# Mutating a minibinder against a Ruminococcus DUF5348 protein

The target is a DUF5348 domain-containing protein from Ruminococcus.

Target sequence: MKNYEYNPDDHKFETLGEFKFYLSCGANVGFKYNGVEYGIEGHENKFEIWIYNERFLAEDITLEQTLDFEFDGVKLRDFITTDDVEIIERIM

Starting binder: MSLFEIVYELLLRLAKKYLDPKSFEWYKRTLDRLRDQFNVVEARSESDPDFARAMRRRIARLLKKMIRFIARVIFRQLQNQ

Folding the sequences together gives this model.
């Protein structure tokens, strides 16, 4: 096992599976998409989404509802592994 | 000095001692963002108390994760002595 469980240099989720694993473990994920900074956190298979320093967008939703949540009209599952997003924080 | 600032300074000191330079940069960046969030939350706590309460919970959870991260690093290094 590596001495560091987090990948401090990884500013991108490579696959949707990797992202789903992080969320399932209760990870905090901060990302910027189309100029807006958002946050997602999982706790006990429930999730919450917010706009950084602004307001909550959703709470008490499932993993699938989280992946299908639309940011600026685009589903999270469709952009979170692409170069269209900047991952700002990820910690499990 | 607030409790947050006390914990912040302790974690930076531990991170500087035990993390390689690249991991330390990540750790410090993450802590600095938490400090900025803490300052925003405190500035808005009177005008938007529901937001402030929710964000304090998030800050606390992430801070616990940061503490757990550095504790695991330290524990592993002590095992390798």
């Amino acid at each position: 096992m590596k001495n560091y469980e987090y990948n401090p240099d990884d500013h991108k989720f490579e696959t949707l599976g990797e992202f789903k694993f992080y969320l399932s473990c209760g990870a905090n994920v901060g990302f910027k998409y189309n100029g807006v900074e958002y946050g997602i956190e999982g706790h006990e298979n429930k999730f919450e989404i917010w706009i950084y320093n602004e307001r909550f967008l959703a709470e008490d939703i499932t993993l699938e509802q989280t992946l299908d949540f639309e940011f600026d009209g685009v589903k999270l599952r469709d952009f979170i592994t692409t170069d269209d997003v900047e991952i700002i924080e990820r910690i499990m | 000095m607030s409790l947050f600032e006390i914990v912040y300074e302790l974690l930076l000191r531990l991170a500087k001692k035990y993390l390689d330079p690249k991991s330390f940069e990540w750790y410090k960046r993450t802590l600095d963002r938490l400090r900025d969030q803490f300052n925003v939350v405190e500035a808005r706590s009177e005008s938007d108390p529901d937001f402030a309460r929710a964000m304090r919970r998030r800050i606390a959870r992430l801070l616990k994760k940061m503490i757990r991260f550095i504790a695991r690093v330290i524990f592993r290094q002590l095992q390798n002595q």

All structures and effects on binding here are computed, not measured, and reflect how a structure prediction model judges the interface.

## Thr30Ala/Arg76Glu

In the starting binder, our first template, Thr30 on helix 2 has no stable partner, while Arg76 on helix 3 rests against target Met1 and pairs with target Glu5. Predicted affinity rises sharply, and the variant becomes the template.

Ala30 grazes target Glu89 and Ile91, and Glu76 makes no lasting contact. Binder Trp26 leaves target Ile91 and hydrogen-bonds to the target's Asp10 and Pro8 backbone, while binder Arg29 gains a salt bridge to that same aspartate. This better grip on the target loop probably explains the gain, though either mutation could be responsible.

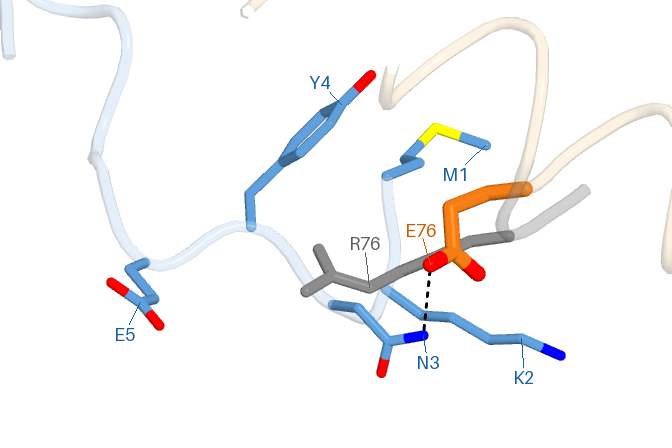
Arg76Glu beside target Met1 to Glu5, with the old side chain gray, the new one orange and target residues blue. Only one of the repeated predictions is pictured each time, with dashes for its possible hydrogen bonds; the description keeps to bonds found in a majority of the models.

## Gln37Ser

Gln37, on helix 2, lies against target Tyr52. With serine here, predicted affinity rises, and the mutation is carried forward.

Ser37 hydrogen-bonds to target Asn53, and binder Arg33 settles against target Glu89, although binder Lys22 loses its salt bridge to target Asp9. A short polar side chain seems to suit this turn of the target, perhaps also leaving Arg33 more room.

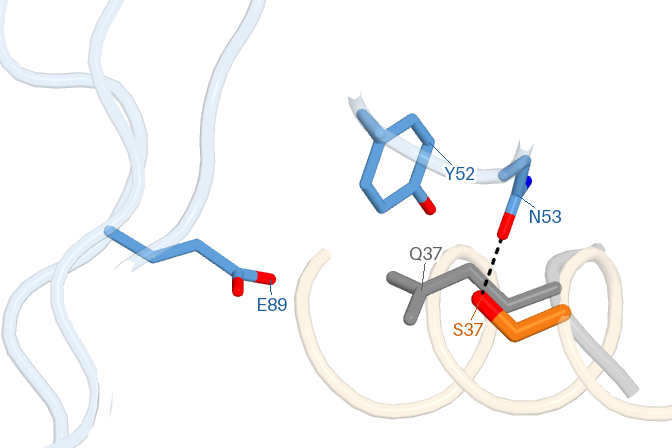
Gln37Ser with target Tyr52, Asn53 and Glu89.

## Trp26Asn/Arg58Ser

Trp26 on helix 2 covers target Pro8 and hydrogen-bonds to target Asp10, and Arg58 on helix 3 lies against target Trp50. The variant's predicted affinity falls steeply, so the template stands.

The binder can no longer be placed with confidence, leaving no new contacts to interpret. Both mutations shrink large side chains that cover target rings, so lost packing is a likely cause.

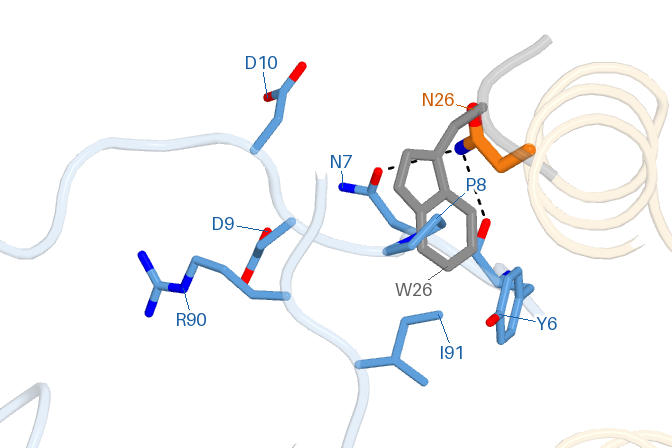
Trp26Asn with target Tyr6 to Asp10, Arg90 and Ile91.

## Lys22Gly/Arg68Asn

Lys22 on helix 2 now has no regular partner, whereas Arg68 on helix 3 hydrogen-bonds to the backbone of target Met92. Predicted affinity falls, and neither mutation is kept.

Neither new residue engages the target, and binder Trp26 and Arg29 lose their bonds to target Asp10. Asparagine is probably too short to reach the target's last residue, and glycine may loosen the start of helix 2.

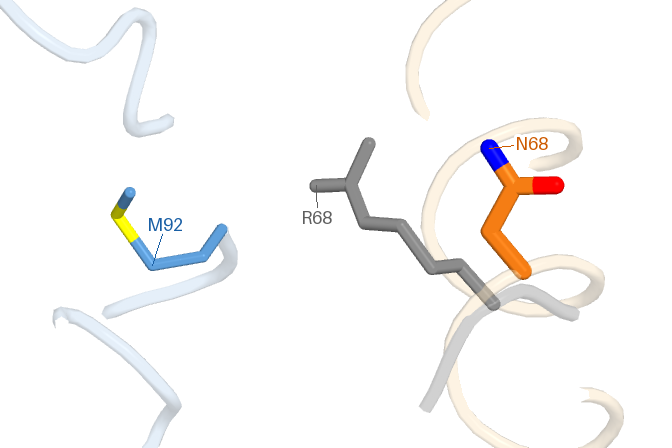
Arg68Asn beside target Met92.

## Arg29Glu/Glu76Asp

On helix 2, Arg29 pairs with target Asp10 and hydrogen-bonds to the backbone of target Ile88. Binder Glu76 only brushes target Tyr6. Changing both brings a large fall in predicted affinity, and the template is unchanged.

Neither new acid holds the target, and binder Trp26 also loses its bond to target Asp10. The charge reversal is the likelier culprit, since it puts a carboxylate near an acidic loop. A restored salt bridge from binder Lys22 to target Asp9 does not compensate.

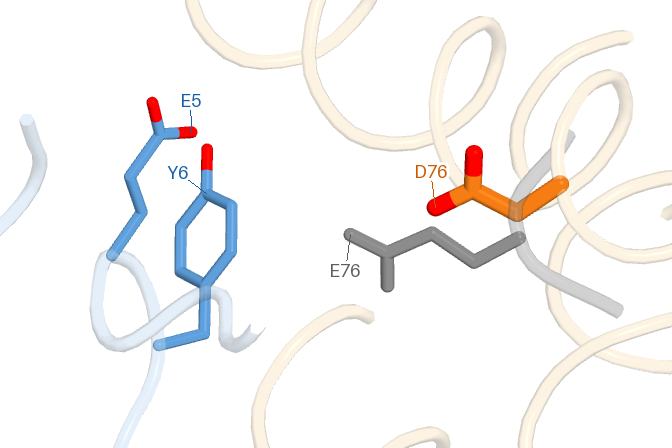
Glu76Asp with target Glu5 and Tyr6.

## Trp26Leu/Asp36Lys

This variant replaces Trp26, the partner of target Pro8 and Asp10, and Asp36, which skims target Asn53 from further along helix 2. Predicted affinity drops far below the template's, and the pair is discarded.

Leu26 sits against target Pro8 and Asp9 but cannot donate the indole's hydrogen bond, while Lys36 stays peripheral. Binder Arg29 and Met66 also lose their respective contacts with target Ile88 and Ile91. Hydrophobic packing alone appears insufficient at position 26, though the lysine may share the blame.

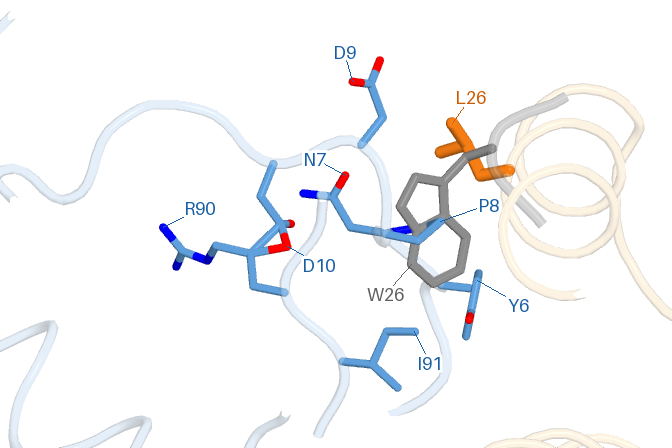
Trp26Leu with target Tyr6 to Asp10, Arg90 and Ile91.

## Met55Phe/Leu62Tyr

On helix 3, Met55 hardly reaches target Asn53, and Leu62 nestles against target Asn28 and Ile91. With aromatics at both sites, predicted affinity falls sharply, so the template stays.

Phe55 meets target Trp50, Arg55 and Phe56, and Tyr62 keeps the leucine's partners while hydrogen-bonding to target Glu89. However, binder Arg29, Arg33 and Phe51 each give up some contact. The larger rings may gain their local packing by displacing their neighbours.

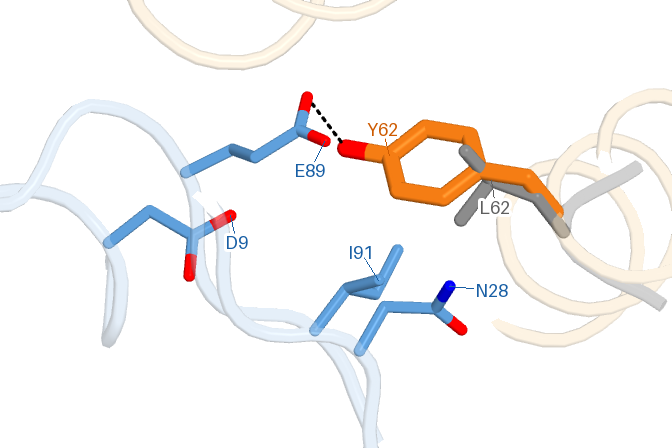
Leu62Tyr with target Asp9, Asn28, Glu89 and Ile91.

## Ala54Lys/Met55Gln

Ala54 on helix 3 touches target Phe56, and the adjacent Met55 has only its glancing contact with target Asn53. Predicted affinity rises, making this variant the new template.

Lys54 still lies against target Phe56 and adds a salt bridge to target Glu59. Gln55 hydrogen-bonds to target Asn53, and both it and binder Arg58 close in on target Phe56. The new side chains probably suit this edge because their methylenes cover the ring while their tips find polar partners. Their separate contributions are unknown.

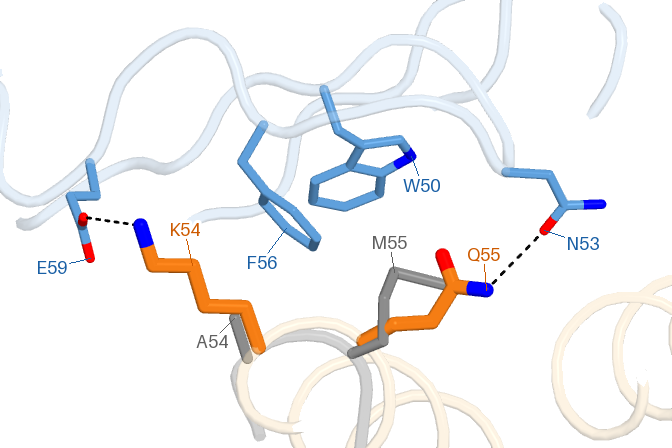
Ala54Lys/Met55Gln with target Trp50, Asn53, Phe56 and Glu59.

## Phe51Arg/Arg72Val

Phe51, early in helix 3, spreads across target Asn53 to Phe56, while Arg72, far along that helix, has no steady partner. The result is a steep fall in predicted affinity, and the variant is set aside.

Arg51 holds only target Glu54, through packing and a backbone hydrogen bond, and Val72 stays unengaged. Binder Gln55 loses its bond to target Asn53, and binder Arg44 trades its backbone bond to target Glu54 for a salt bridge. The phenyl ring plausibly helps seat this whole corner.

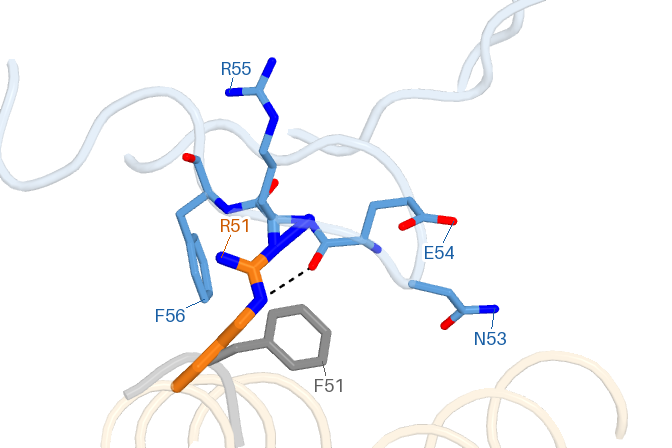
Phe51Arg with target Asn53, Glu54, Arg55 and Phe56.

## Glu25Ala/Arg57Lys

Glu25 on helix 2 makes no lasting contact, and Arg57 on helix 3 pairs with target Glu48. Predicted affinity is essentially unchanged, and the template is retained.

Neither Ala25 nor Lys57 engages the target. The lost salt bridge seems dispensable, perhaps because binder Arg61 pairs with the same glutamate.

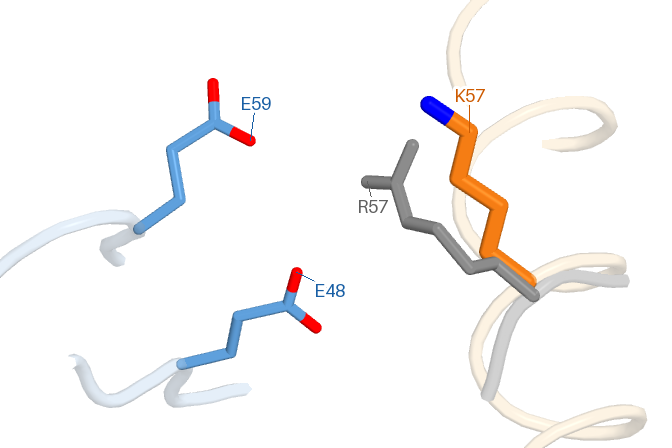
Arg57Lys with target Glu48 and Glu59.

## Tyr27Phe

Tyr27 on helix 2 has no consistent contact with the target. Removing its hydroxyl leaves predicted affinity about level, and the mutation is not adopted.

Phe27 is likewise unengaged, and binder Met66 slips off target Ile91 at no evident cost. The hydroxyl appears to matter little to the interface.

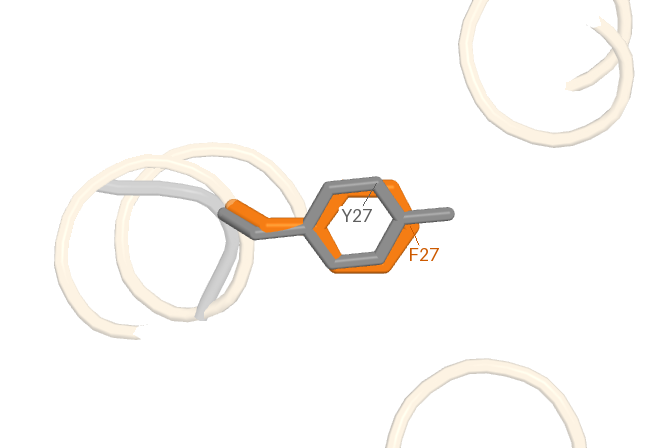
Tyr27Phe, with no target residue near enough to draw.

## Val41Ala/Leu62Asp

Val41 on helix 2 has no stable target partner, while binder Leu62 sits against target Asn28 and Ile91. Here predicted affinity falls, and the template remains.

Asp62 keeps those neighbours and hydrogen-bonds to target Asn28, but its charge lies close to target Glu41. Repulsion is a reasonable explanation, although Ala41, still out of contact, could act indirectly. Binder Gln55 and Arg58 also come away from target Phe56.

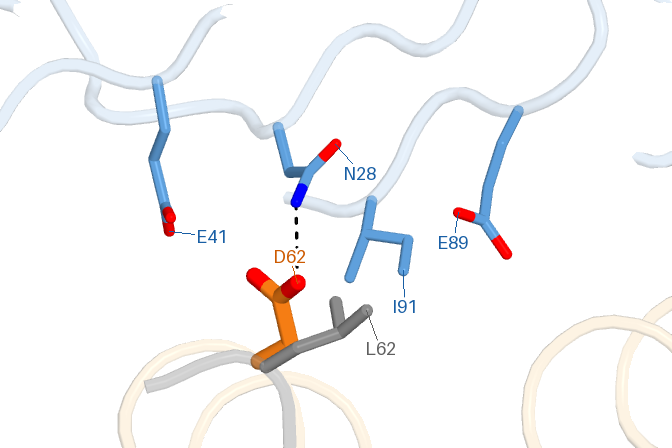
Leu62Asp with target Asn28, Glu41, Glu89 and Ile91.

## Ala30Ser/Arg61Thr

Binder Ala30 lightly touches target Glu89 and Ile91, and Arg61 on helix 3 bridges target Glu41 and Glu48. Predicted affinity falls a long way, and both mutations are dropped.

Ser30 just brushes target Glu89. Thr61 touches and hydrogen-bonds to target Glu41, but cannot replace the salt bridges. Losing positive charge over these acidic strands is the likely cost, though the serine is not tested alone.

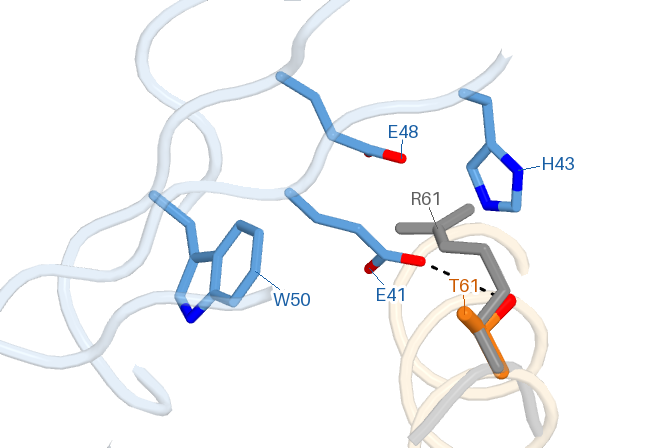
Arg61Thr with target Glu41, His43, Glu48 and Trp50.

## Arg33Phe

From helix 2, Arg33 forms salt bridges with target Glu37 and Glu89, and meets target Tyr52 through packing and a backbone hydrogen bond. This mutation alone sends predicted affinity sharply down, so arginine stays.

The model finds no reliable placement for the binder. A phenyl ring might pack against the tyrosine, but it offers the glutamates no countercharge, which suggests that Arg33 is an electrostatic anchor.

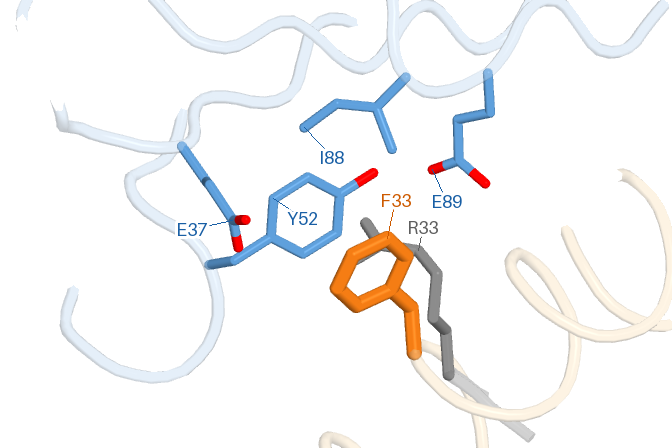
Arg33Phe with target Glu37, Tyr52, Ile88 and Glu89.

## Lys65Tyr

Lys65 on helix 3 runs past target Ala27, Ile91 and Met92, hydrogen-bonds to the target's Gly26 backbone and pairs with target Glu41. Tyrosine produces a large fall in predicted affinity and is not kept.

Tyr65 preserves the backbone bond and much of the packing, but not the salt bridge, and binder Arg68 lets go of target Met92. The missing charge probably matters most, with the ring's bulk a possible further cost.

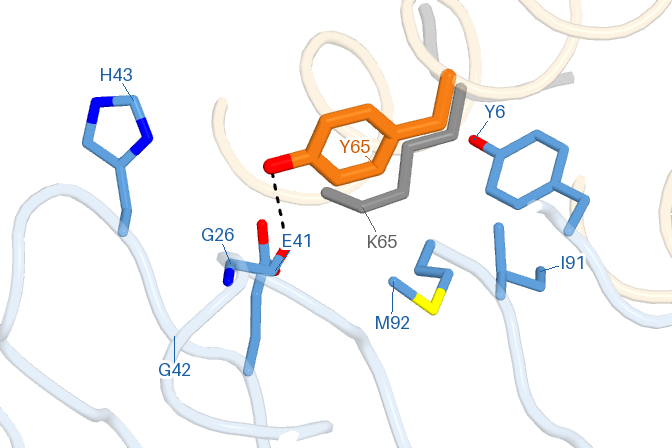
Lys65Tyr with target residues including Gly26, Glu41, Ile91 and Met92.

## Lys22Ala

Lys22, near the start of helix 2, has no persistent partner in the template. Predicted affinity holds about steady with alanine, and the template is left as it is.

Ala22 makes no stable contact either, and the binder's bonds to target Asp10 survive. The earlier fall with Lys22Gly/Arg68Asn therefore probably comes from glycine itself or from losing Arg68, rather than from removing the lysine's charge.

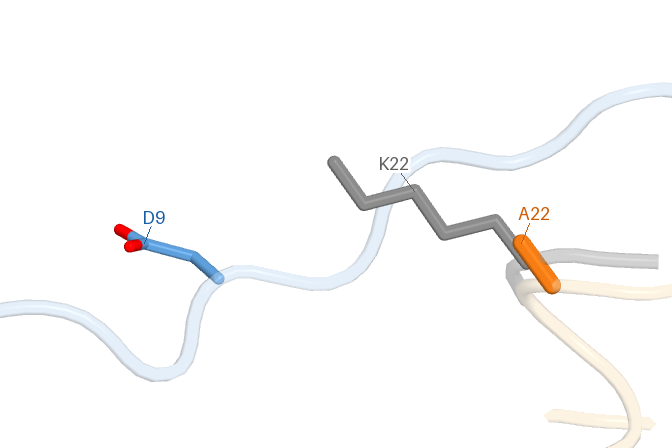
Lys22Ala beside target Asp9.

## Arg33Gln/Arg44Lys

Binder Arg33 holds target Glu37, Glu89 and Tyr52, while Arg44, late in helix 2, hydrogen-bonds to the backbone of target Asn53 and Glu54. Replacing both lowers predicted affinity greatly, and the template stands.

Gln33 hydrogen-bonds to target Glu37 and still leans on target Tyr52, but the salt bridges are gone. Lys44 scarcely reaches the target backbone. As with Arg33Phe, position 33 seems to need its charge, and lysine may also be a poor substitute for the spread of donors on Arg44.

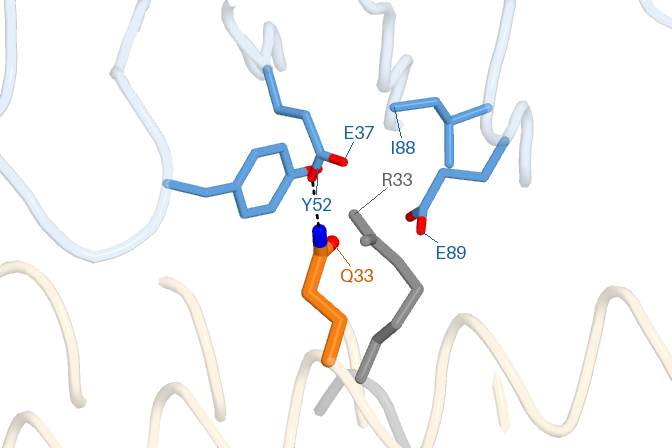
Arg33Gln with target Glu37, Tyr52, Ile88 and Glu89.

## Arg44Asn/Lys54Glu

Binder Arg44 grips the target backbone at Asn53 and Glu54, and binder Lys54 lies over target Phe56 while pairing with target Glu59. Predicted affinity falls heavily, and the variant is not carried forward.

The modelled complex is too uncertain to show contacts. Asparagine is probably too short for the arginine's bonds, and glutamate at position 54 would be expected to repel target Glu59.

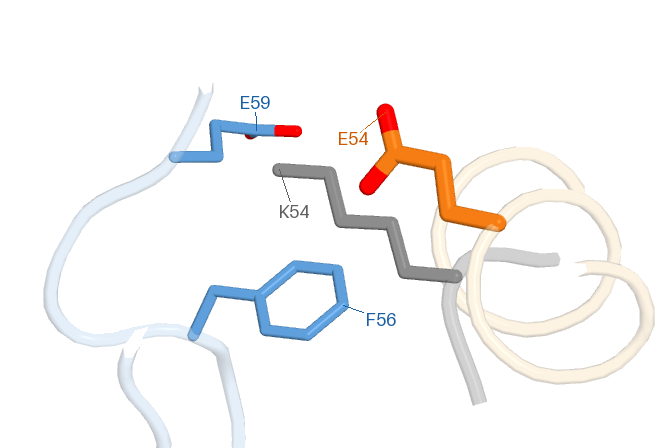
Lys54Glu with target Phe56 and Glu59.

## Thr30Ala/Gln37Ser/Ala54Lys/Met55Gln/Arg76Glu

The best design overall carries these mutations. Its interface is confidently modelled, and its predicted affinity is far above the starting binder's.

Final binder: MSLFEIVYELLLRLAKKYLDPKSFEWYKRALDRLRDSFNVVEARSESDPDFARKQRRRIARLLKKMIRFIARVIFEQLQNQ

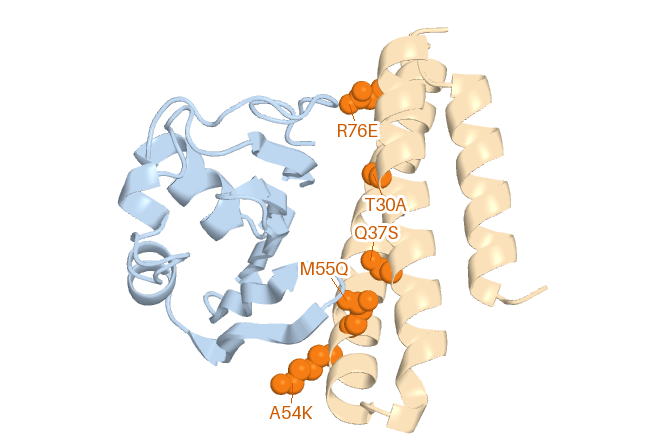
The whole final complex, with the target pale blue, the binder pale orange and the side chains that differ from the start as orange spheres.

## What this target wants from a binder

The predictions favor long, positively charged side chains facing the target's acids. The clearest cases, each tested by a single mutation, are binder Arg33 against target Glu37 and Glu89, and binder Lys65 against target Glu41. Paired mutations suggest the same for binder Arg29, Lys54 and Arg61, which meet target Asp10, Glu59 and the Glu41/Glu48 pair respectively.

They also favor aromatics at particular sites: binder Trp26, which both packs and hydrogen-bonds at the target's Pro8 to Asp10 loop, and binder Phe51 across target Asn53 to Phe56. Around target Asn53, the preferred binder residues are hydrogen bonders, namely Ser37, Arg44 and Gln55. The best design also keeps a small Ala30, Arg58 against target Trp50, and a medium-sized, uncharged Leu62 against target Ile91, though these preferences rest on paired mutations.

Predicted affinity suffers in variants that put acids at binder positions 29, 54 or 62, shorten the anchoring side chains, or add rings at 55 and 62 together, even when new contacts appear. It is largely indifferent to the mild peripheral changes Lys22Ala, Tyr27Phe and Glu25Ala/Arg57Lys.